# Substitutions in a Minibinder Against a MerR Family Protein

The target, a MerR family DNA-binding protein from Gammaproteobacteria (possibly a single domain): MAHWFNLSQAAFFSMSPSAWLEFLLRLRTTHMTIGKMQTFAKLRSAGDSTVAERRQMLESHLQDVQVEVVDMQKAIAALQVKIDYYRVLEAKKDV

The starting 67-residue minibinder: MSKKLMTDEEKAAFVQKLAEANLSEGEGVGIFLRYWDNAPPEKRKQVLEIFKQALEEIEKEKEEENQ

Folding the sequences together gives this model.
Amino acid sequence: MAHWFNLSQAAFFSMSPSAWLEFLLRLRTTHMTIGKMQTFAKLRSAGDSTVAERRQMLESHLQDVQVEVVDMQKAIAALQVKIDYYRVLEAKKDV
Amino acid sequence: MSKKLMTDEEKAAFVQKLAEANLSEGEGVGIFLRYWDNAPPEKRKQVLEIFKQALEEIEKEKEEENQ
Repeated sequence: MAHWFNLSQAAFFSMSPSAWLEFLLRLRTTHMTIGKMQTFAKLRSAGDSTVAERRQMLESHLQDVQVEVVDMQKAIAALQVKIDYYRVLEAKKDV
Repeated sequence: MSKKLMTDEEKAAFVQKLAEANLSEGEGVGIFLRYWDNAPPEKRKQVLEIFKQALEEIEKEKEEENQ
């Protein structure tokens, strides 16, 4: 069994300002609301007493992101169908 | 013709103003994300750099207070 040192995991637990902002951008670009992100930051500043609450917020967000991945996969399939349709139309024009 | 979001002088003043404002963590996150969301895609790296500098100044000031 192999374990990696994951830079993003190290940044999560012992963050420089750079790592913190980049983590915030991971949350924002996966569509966490600004209000929830502000709540997360307040919990972080309160220290180790809020670690479970912060974990629960991230677990909930991960579930939402996983739903979005499934929706994107459906969108990819729909695009492939439409692309194939236009390829058929192009082939009819050539024949 | 400036490719920059701010001049160097404007950036330094903005970083100092953020560091001096004594913002809560939530207020700081809110300000950062609003700048990020509103910046054109080609300028978002600059937003990130400005706020990295501001946070580094805040951390430096905290270390000096604790000494």

The site was a helical surface where the target's hydrophobic Pro17, Leu21, Leu24, Leu25, Ile34, Met37 and Ala41 lay among polar residues such as Glu22, Arg28 and Gln38. The binder's second helix covered most of it, and the third lay over the end bearing Pro17 and Leu21.

All structures and changes in binding came from computation, not experiment. Each trial was compared with the reference, the best design up to that point.

## Trial 1

Leu33→Ile/Trp36→Tyr reduced predicted binding. In the binder's second helix, Leu33 had rested against the target's Arg28, Ile34 and Met37, and Trp36 against its Leu25. The variant could not be placed reliably. Isoleucine branches nearer the backbone and tyrosine has a smaller ring system, so either may have loosened the fit.

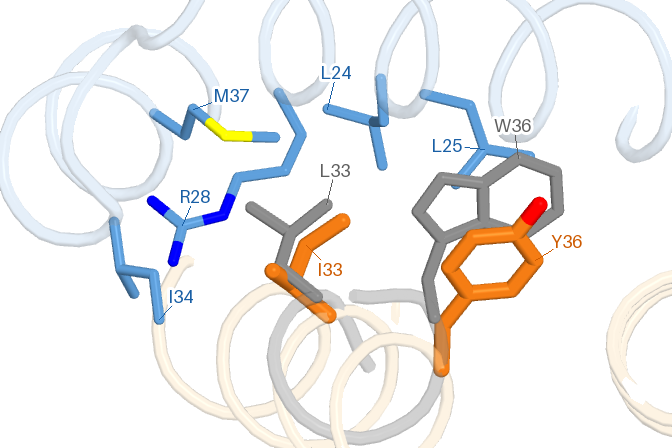
Leu33→Ile/Trp36→Tyr near target Leu25, Arg28, Ile34 and Met37, with old side chains gray, new ones orange and target residues blue. Each close-up shows one of several predicted models, with close polar atoms joined by dashes; the discussion ignores those that don't recur across predictions.

## Trial 2

With Leu33→Phe/Glu56→Asp, the binder was less likely to bind, by the model, and its position was uncertain. A rigid ring may have fitted poorly among the target's Arg28, Ile34 and Met37. Aspartate also shortened a third-helix side chain that had reached the target's Pro17.

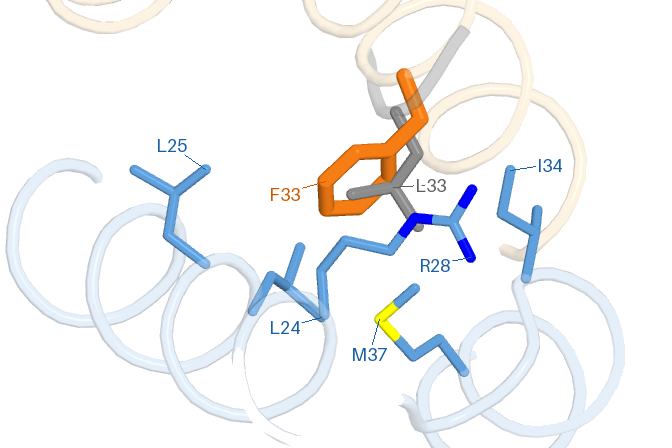
Leu33→Phe beside target Arg28, Ile34 and Met37.

## Trial 3

Leu48→Ile/Lys52→Arg/Glu57→Lys, all in the third helix, improved predicted binding. Ile48 kept the contact with the target's Leu25 but lost Leu21. Arg52 only grazed the target's Pro17, Ser18 and Leu21, giving up the lysine's salt bridge to Glu22. Position 57 had no lasting contact before or after, while the binder's Glu59 newly met Pro17. These mostly diminished contacts did not explain the gain. The variant became the reference.

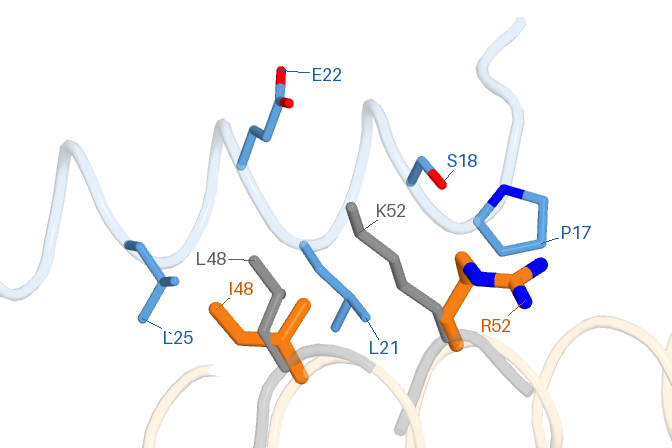
Lys52→Arg and Leu48→Ile with target Pro17, Ser18, Leu21, Glu22 and Leu25.

## Trial 4

Glu25→Gln/Leu33→Ala/Glu56→Arg was predicted to be strongly deleterious, and no dependable complex emerged. Alanine removed most of the side chain that had met the target's Arg28, Ile34 and Met37, plausibly leaving a gap. The binder also lost a negative charge beside the target's Ala41 and Ser45 and reversed another beside Pro17.

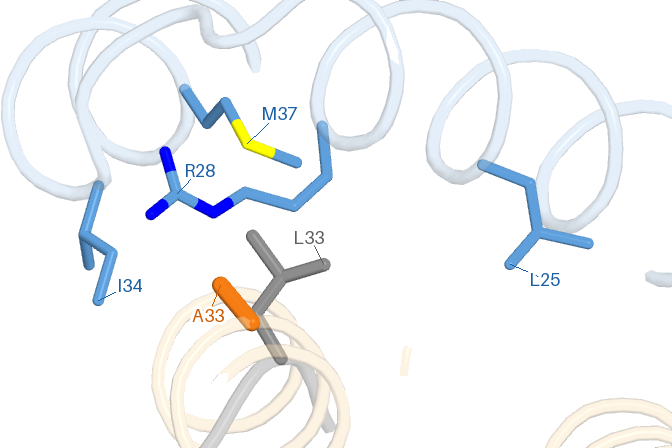
Leu33→Ala with target Arg28, Ile34 and Met37.

## Trial 5

Gly26→Ala/Glu59→Gln made binding more likely, by the model. Ala26 kept glycine's backbone hydrogen bond to the target's Gln38 and added a snug contact with that residue. Alanine also favors helices more than glycine does. Gln59 traded contact with the target's Pro17 for a hydrogen bond to the backbone of Met15. Elsewhere, the binder's Glu25 reached the target's Arg44, and its Val29 lost Gln38. Either substitution could have supplied the benefit, and both entered the reference.

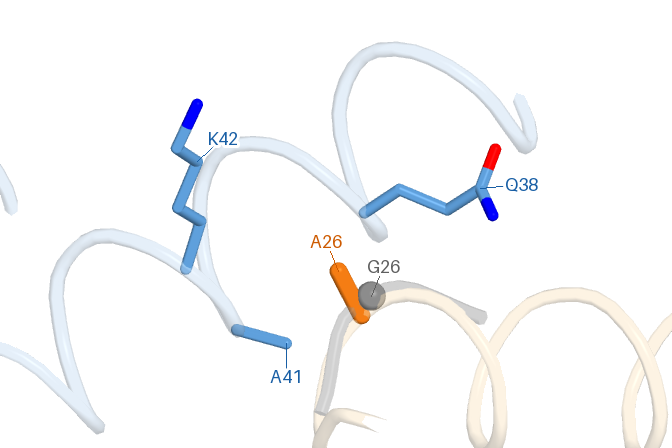
Gly26→Ala near target Gln38, Ala41 and Lys42.

## Trial 6

Predicted binding was greatly reduced by Glu27→Arg/Arg34→Met/Leu55→Asp, which left the binding mode unresolved. The binder's Leu55 had covered the target's Pro17 and Leu21, and a charge against those nonpolar groups was a likely liability. The other two positions had contributed fewer contacts, Glu27 brushing the target's Gln38 and Arg34 leaning on its Ile34.

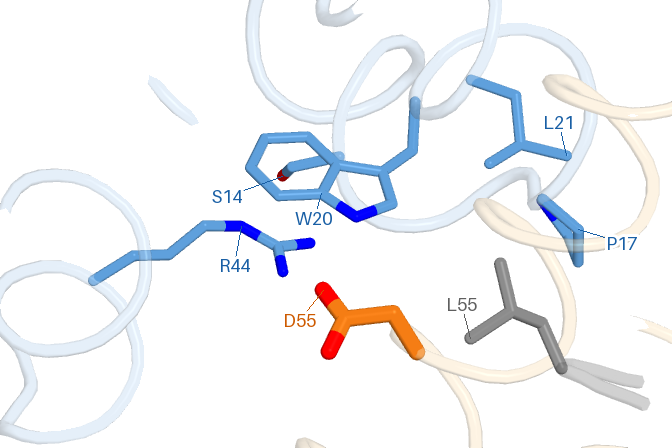
Leu55→Asp, overlaid on the reference pose, near target Pro17, Trp20 and Leu21.

## Trial 7

The Glu25→Arg/Arg34→His variant was much less likely to bind, by the model. The binder's Glu25 had formed a salt bridge with the target's Arg44 while touching Ala41 and Ser45. Arg25 lost the bridge and only skimmed the latter two, and His34 lost the target's Ile34. The binder shifted, its Ser24 gaining a backbone hydrogen bond to the target's Ser45. Loss of the charge pair probably contributed to the decline.

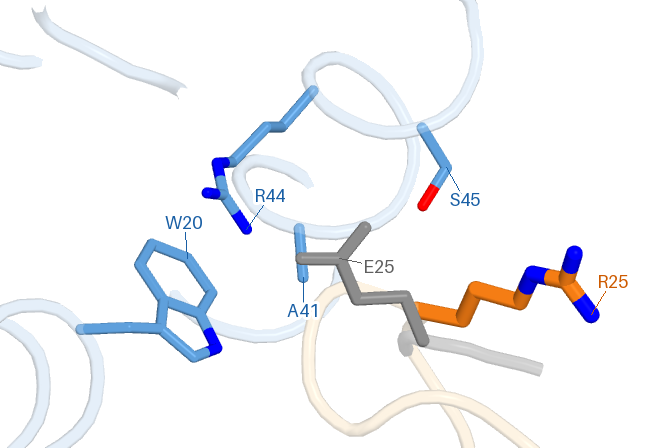
Glu25→Arg with target Ala41, Arg44 and Ser45.

## Trial 8

Ala26→Asn/Asp37→Glu sharply reduced predicted binding. Asn26 touched the target's Gln38 and Lys42 and hydrogen-bonded to the Lys42 backbone, but the backbone bond to Gln38 disappeared. Glu37 kept the salt bridge to the target's Arg28 and also lay against it, while the binder's Glu25 lost close contact with the target's Arg44. The larger side chains may have disturbed the seating of the helix despite their new contacts.

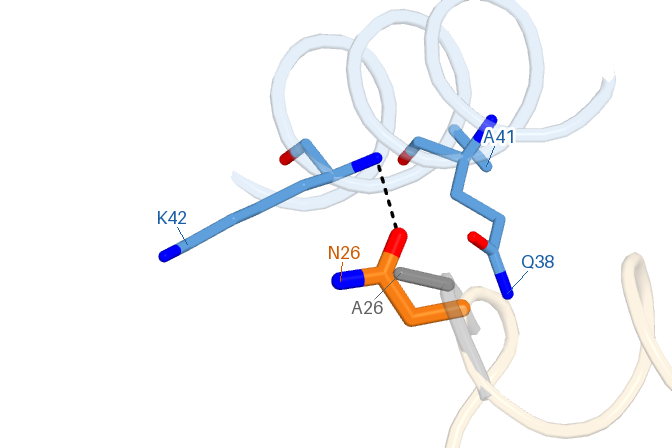
Ala26→Asn beside target Gln38, Ala41 and Lys42.

## Trial 9

Phe32→Val/Trp36→Leu/Leu55→Tyr was predicted to be highly deleterious, and the model settled on no clear arrangement. The binder's Phe32 had spanned the target's Leu21, Leu24 and Leu25, with Trp36 also covering Leu25. Both rings gave way to smaller groups, while a bulkier one arrived where Leu55 had met the target's Pro17 and Leu21. Hydrophobic character alone was apparently insufficient.

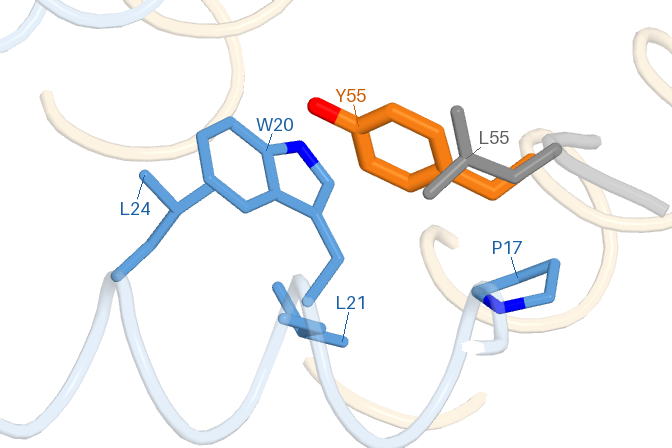
Leu55→Tyr near target Pro17, Trp20, Leu21 and Leu24.

## Trial 10

After Phe32→Gln/Glu56→Lys, predicted binding was much reduced and the docking was unreliable. Glutamine offered a polar amide to the target's Leu21, Leu24 and Leu25, which probably suited them less than a broad nonpolar ring. The charge reversal beside the target's Pro17 may have added to the loss.

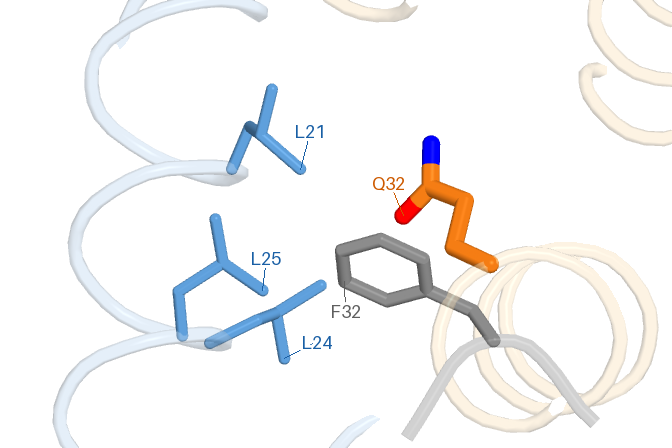
Phe32→Gln with target Leu21, Leu24 and Leu25.

## Trial 11

Lys11→Ala/Gln59→Ile was predicted to be beneficial. Ile59 gave up the hydrogen bond to the backbone of the target's Met15 and settled against Pro17, whose nonpolar ring suits an aliphatic partner. Position 11, in the first helix, made no persistent contact in either form. Ile59 was thus the more evident explanation, although an indirect effect of Ala11 remained possible. Both were carried into the reference.

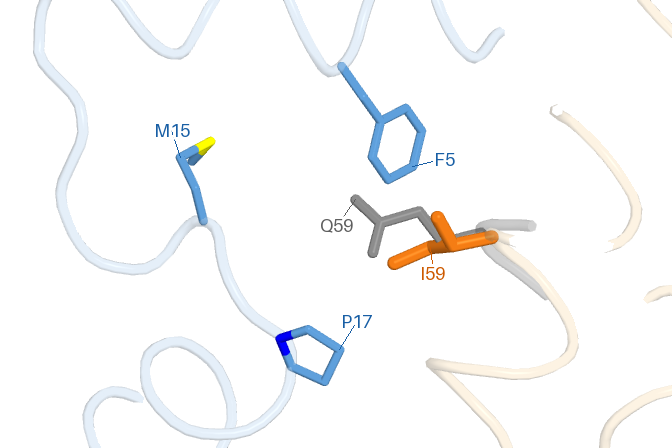
Gln59→Ile near target Phe5, Met15 and Pro17.

## Trial 12

Glu25→Ser/Phe32→Met/Lys62→Ala left the binder far less likely to bind, by the model, with no trustworthy placement. Serine could not reproduce the salt bridge to the target's Arg44, and flexible methionine lacked the flat face that Phe32 had presented to the target's leucines. The binder's Lys62 had made no regular contact, so the first two changes were likelier causes.

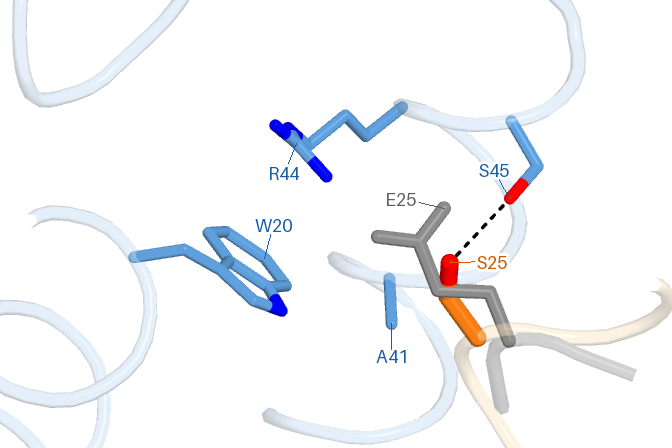
Glu25→Ser with target Ala41, Arg44 and Ser45.

## Trial 13

Val29→Trp/Trp36→Glu greatly reduced predicted binding and gave no well-defined complex. The binder's compact Val29 had fitted against the target's Leu24, Met37 and Ala41, where tryptophan was probably too large. Glutamate meanwhile removed the ring that, in this reference, lay across the target's Leu25, Arg28 and Thr29.

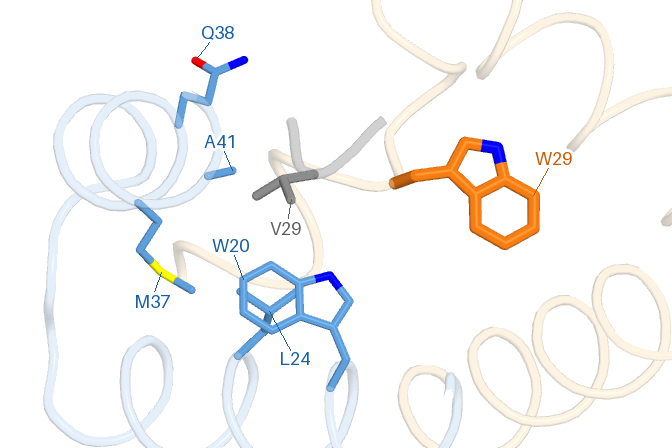
Val29→Trp, overlaid on the reference pose, among target Leu24, Met37 and Ala41.

## Trial 14

Ile59→Leu/Glu63→Asp was predicted to be essentially neutral. Leucine met the target's Pro17 as isoleucine had, and neither acidic residue at binder position 63 held a contact. Position 59 therefore seemed to accept either aliphatic shape. The reference stayed as it was.

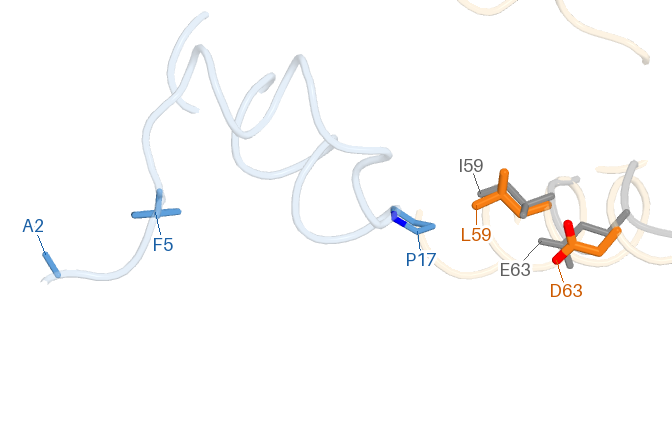
Ile59→Leu/Glu63→Asp with target Ala2, Phe5 and Pro17.

## Trial 15

Predicted binding was much reduced with Phe32→Ile/Phe51→Val. Of the three target leucines that Phe32 had covered, Ile32 retained only a glancing contact with Leu21. Val51, in the third helix, engaged Leu21 more fully than Phe51 had, but the binder's Leu55 lost the target's Pro17. New hydrogen bonds from the binder's Glu25 to the target's Trp20 and Ser45 apparently could not offset the lost nonpolar contacts.

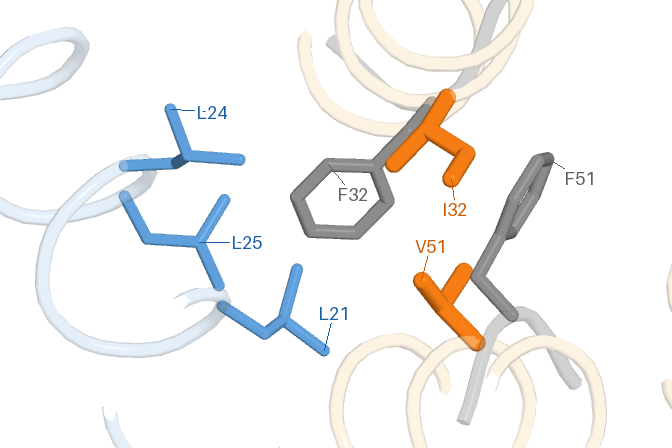
Phe32→Ile/Phe51→Val beside target Leu21, Leu24 and Leu25.

## Trial 16

Phe32→Ile/Leu33→Pro was predicted to be severely deleterious, leaving the binder's orientation in doubt. Together, the original residues had reached from the target's leucine patch to its Arg28, Ile34 and Met37. Besides the loss of the ring, proline lacks the backbone amide hydrogen needed within a helix and may have distorted this central turn.

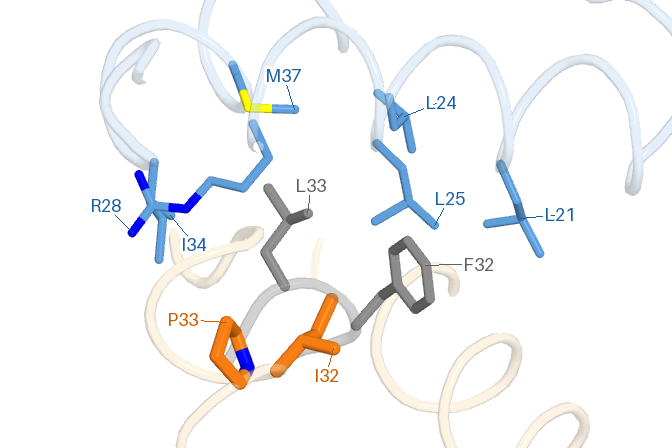
Leu33→Pro and Phe32→Ile, overlaid on the reference pose, with target Leu21, Leu24, Leu25, Arg28, Ile34 and Met37.

## Trial 17

By the model, Glu25→Met/Asp37→Met/Lys62→Leu made binding far less likely, and no convincing pose was found. The methionines removed the carboxylates that had paired with the target's Arg44 and Arg28, respectively, while position 62 had no stable contact to lose. Added hydrophobicity seemed a poor replacement for these salt bridges.

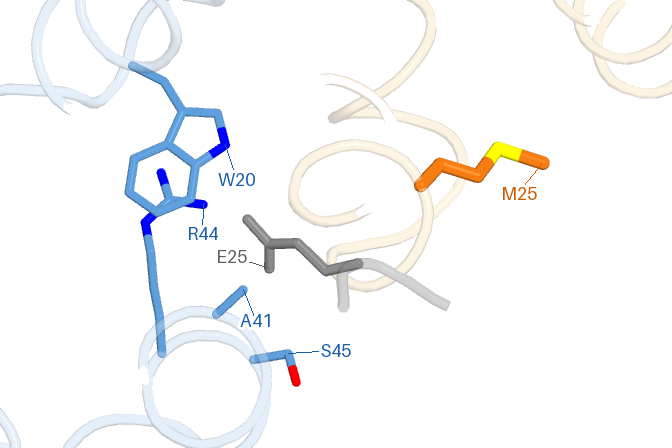
Glu25→Met, overlaid on the reference pose, near target Ala41, Arg44 and Ser45.

## Trial 18

Glu27→Gln/Phe32→Val markedly reduced predicted binding, and the complex could not be modelled with confidence. The first change was conservative, at a position that had scarcely reached the target's Gln38. Suspicion therefore fell mainly on valine, probably too short to cover the target's Leu21, Leu24 and Leu25.

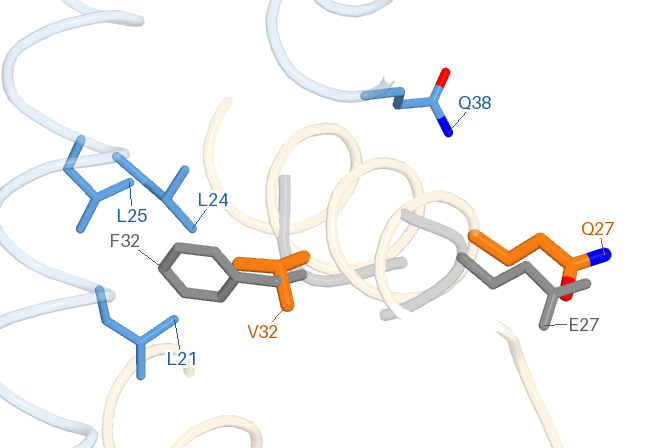
Phe32→Val/Glu27→Gln with target Leu21, Leu24, Leu25 and Gln38.

## The final design and what the target favors

The best design came from trial 11: MSKKLMTDEEAAAFVQKLAEANLSEAEGVGIFLRYWDNAPPEKRKQVIEIFRQALEKIIKEKEEENQ

It carried Lys11→Ala/Gly26→Ala/Leu48→Ile/Lys52→Arg/Glu57→Lys/Glu59→Ile. Its predicted binding was greatly improved over the start, and its interface was modelled with confidence.

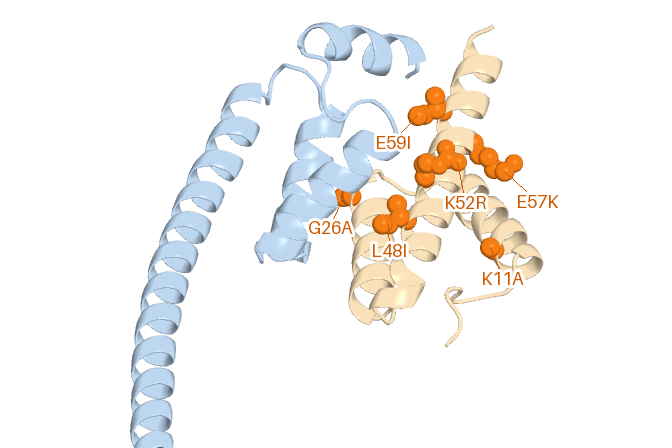
The final complex, with the target pale blue, the binder pale orange and side chains that differ from the start as orange spheres.

Because substitutions always came in groups, the preferences at single positions were inferences. The predictions favored a closely fitted hydrophobic center on the binder's second helix. Phe32 covered the target's Leu21, Leu24 and Leu25, and every variant replacing it fared far worse. Around it, compact Val29 met the target's Leu24, Met37 and Ala41, Leu33 met Arg28, Ile34 and Met37, and the broad ring of Trp36 covered Leu25, Arg28 and Thr29.

At the flanks, the predictions favored the binder's acidic Glu25 and Asp37 opposite the target's Arg44 and Arg28, and a small Ala26 preserving the backbone hydrogen bond to the target's Gln38. On the third helix they favored aliphatic residues: Ile48 against the target's Leu25, Leu55 against Pro17 and Leu21, and isoleucine or leucine at 59 against Pro17. The salt bridge to the target's Glu22 appeared dispensable.

The changes to avoid, by the model, were loss of the rings at binder positions 32 and 36, extra bulk at 26 or 29, reshaping of Leu33, a charged or bulky residue at 55, and removal of the acids facing the target's two arginines.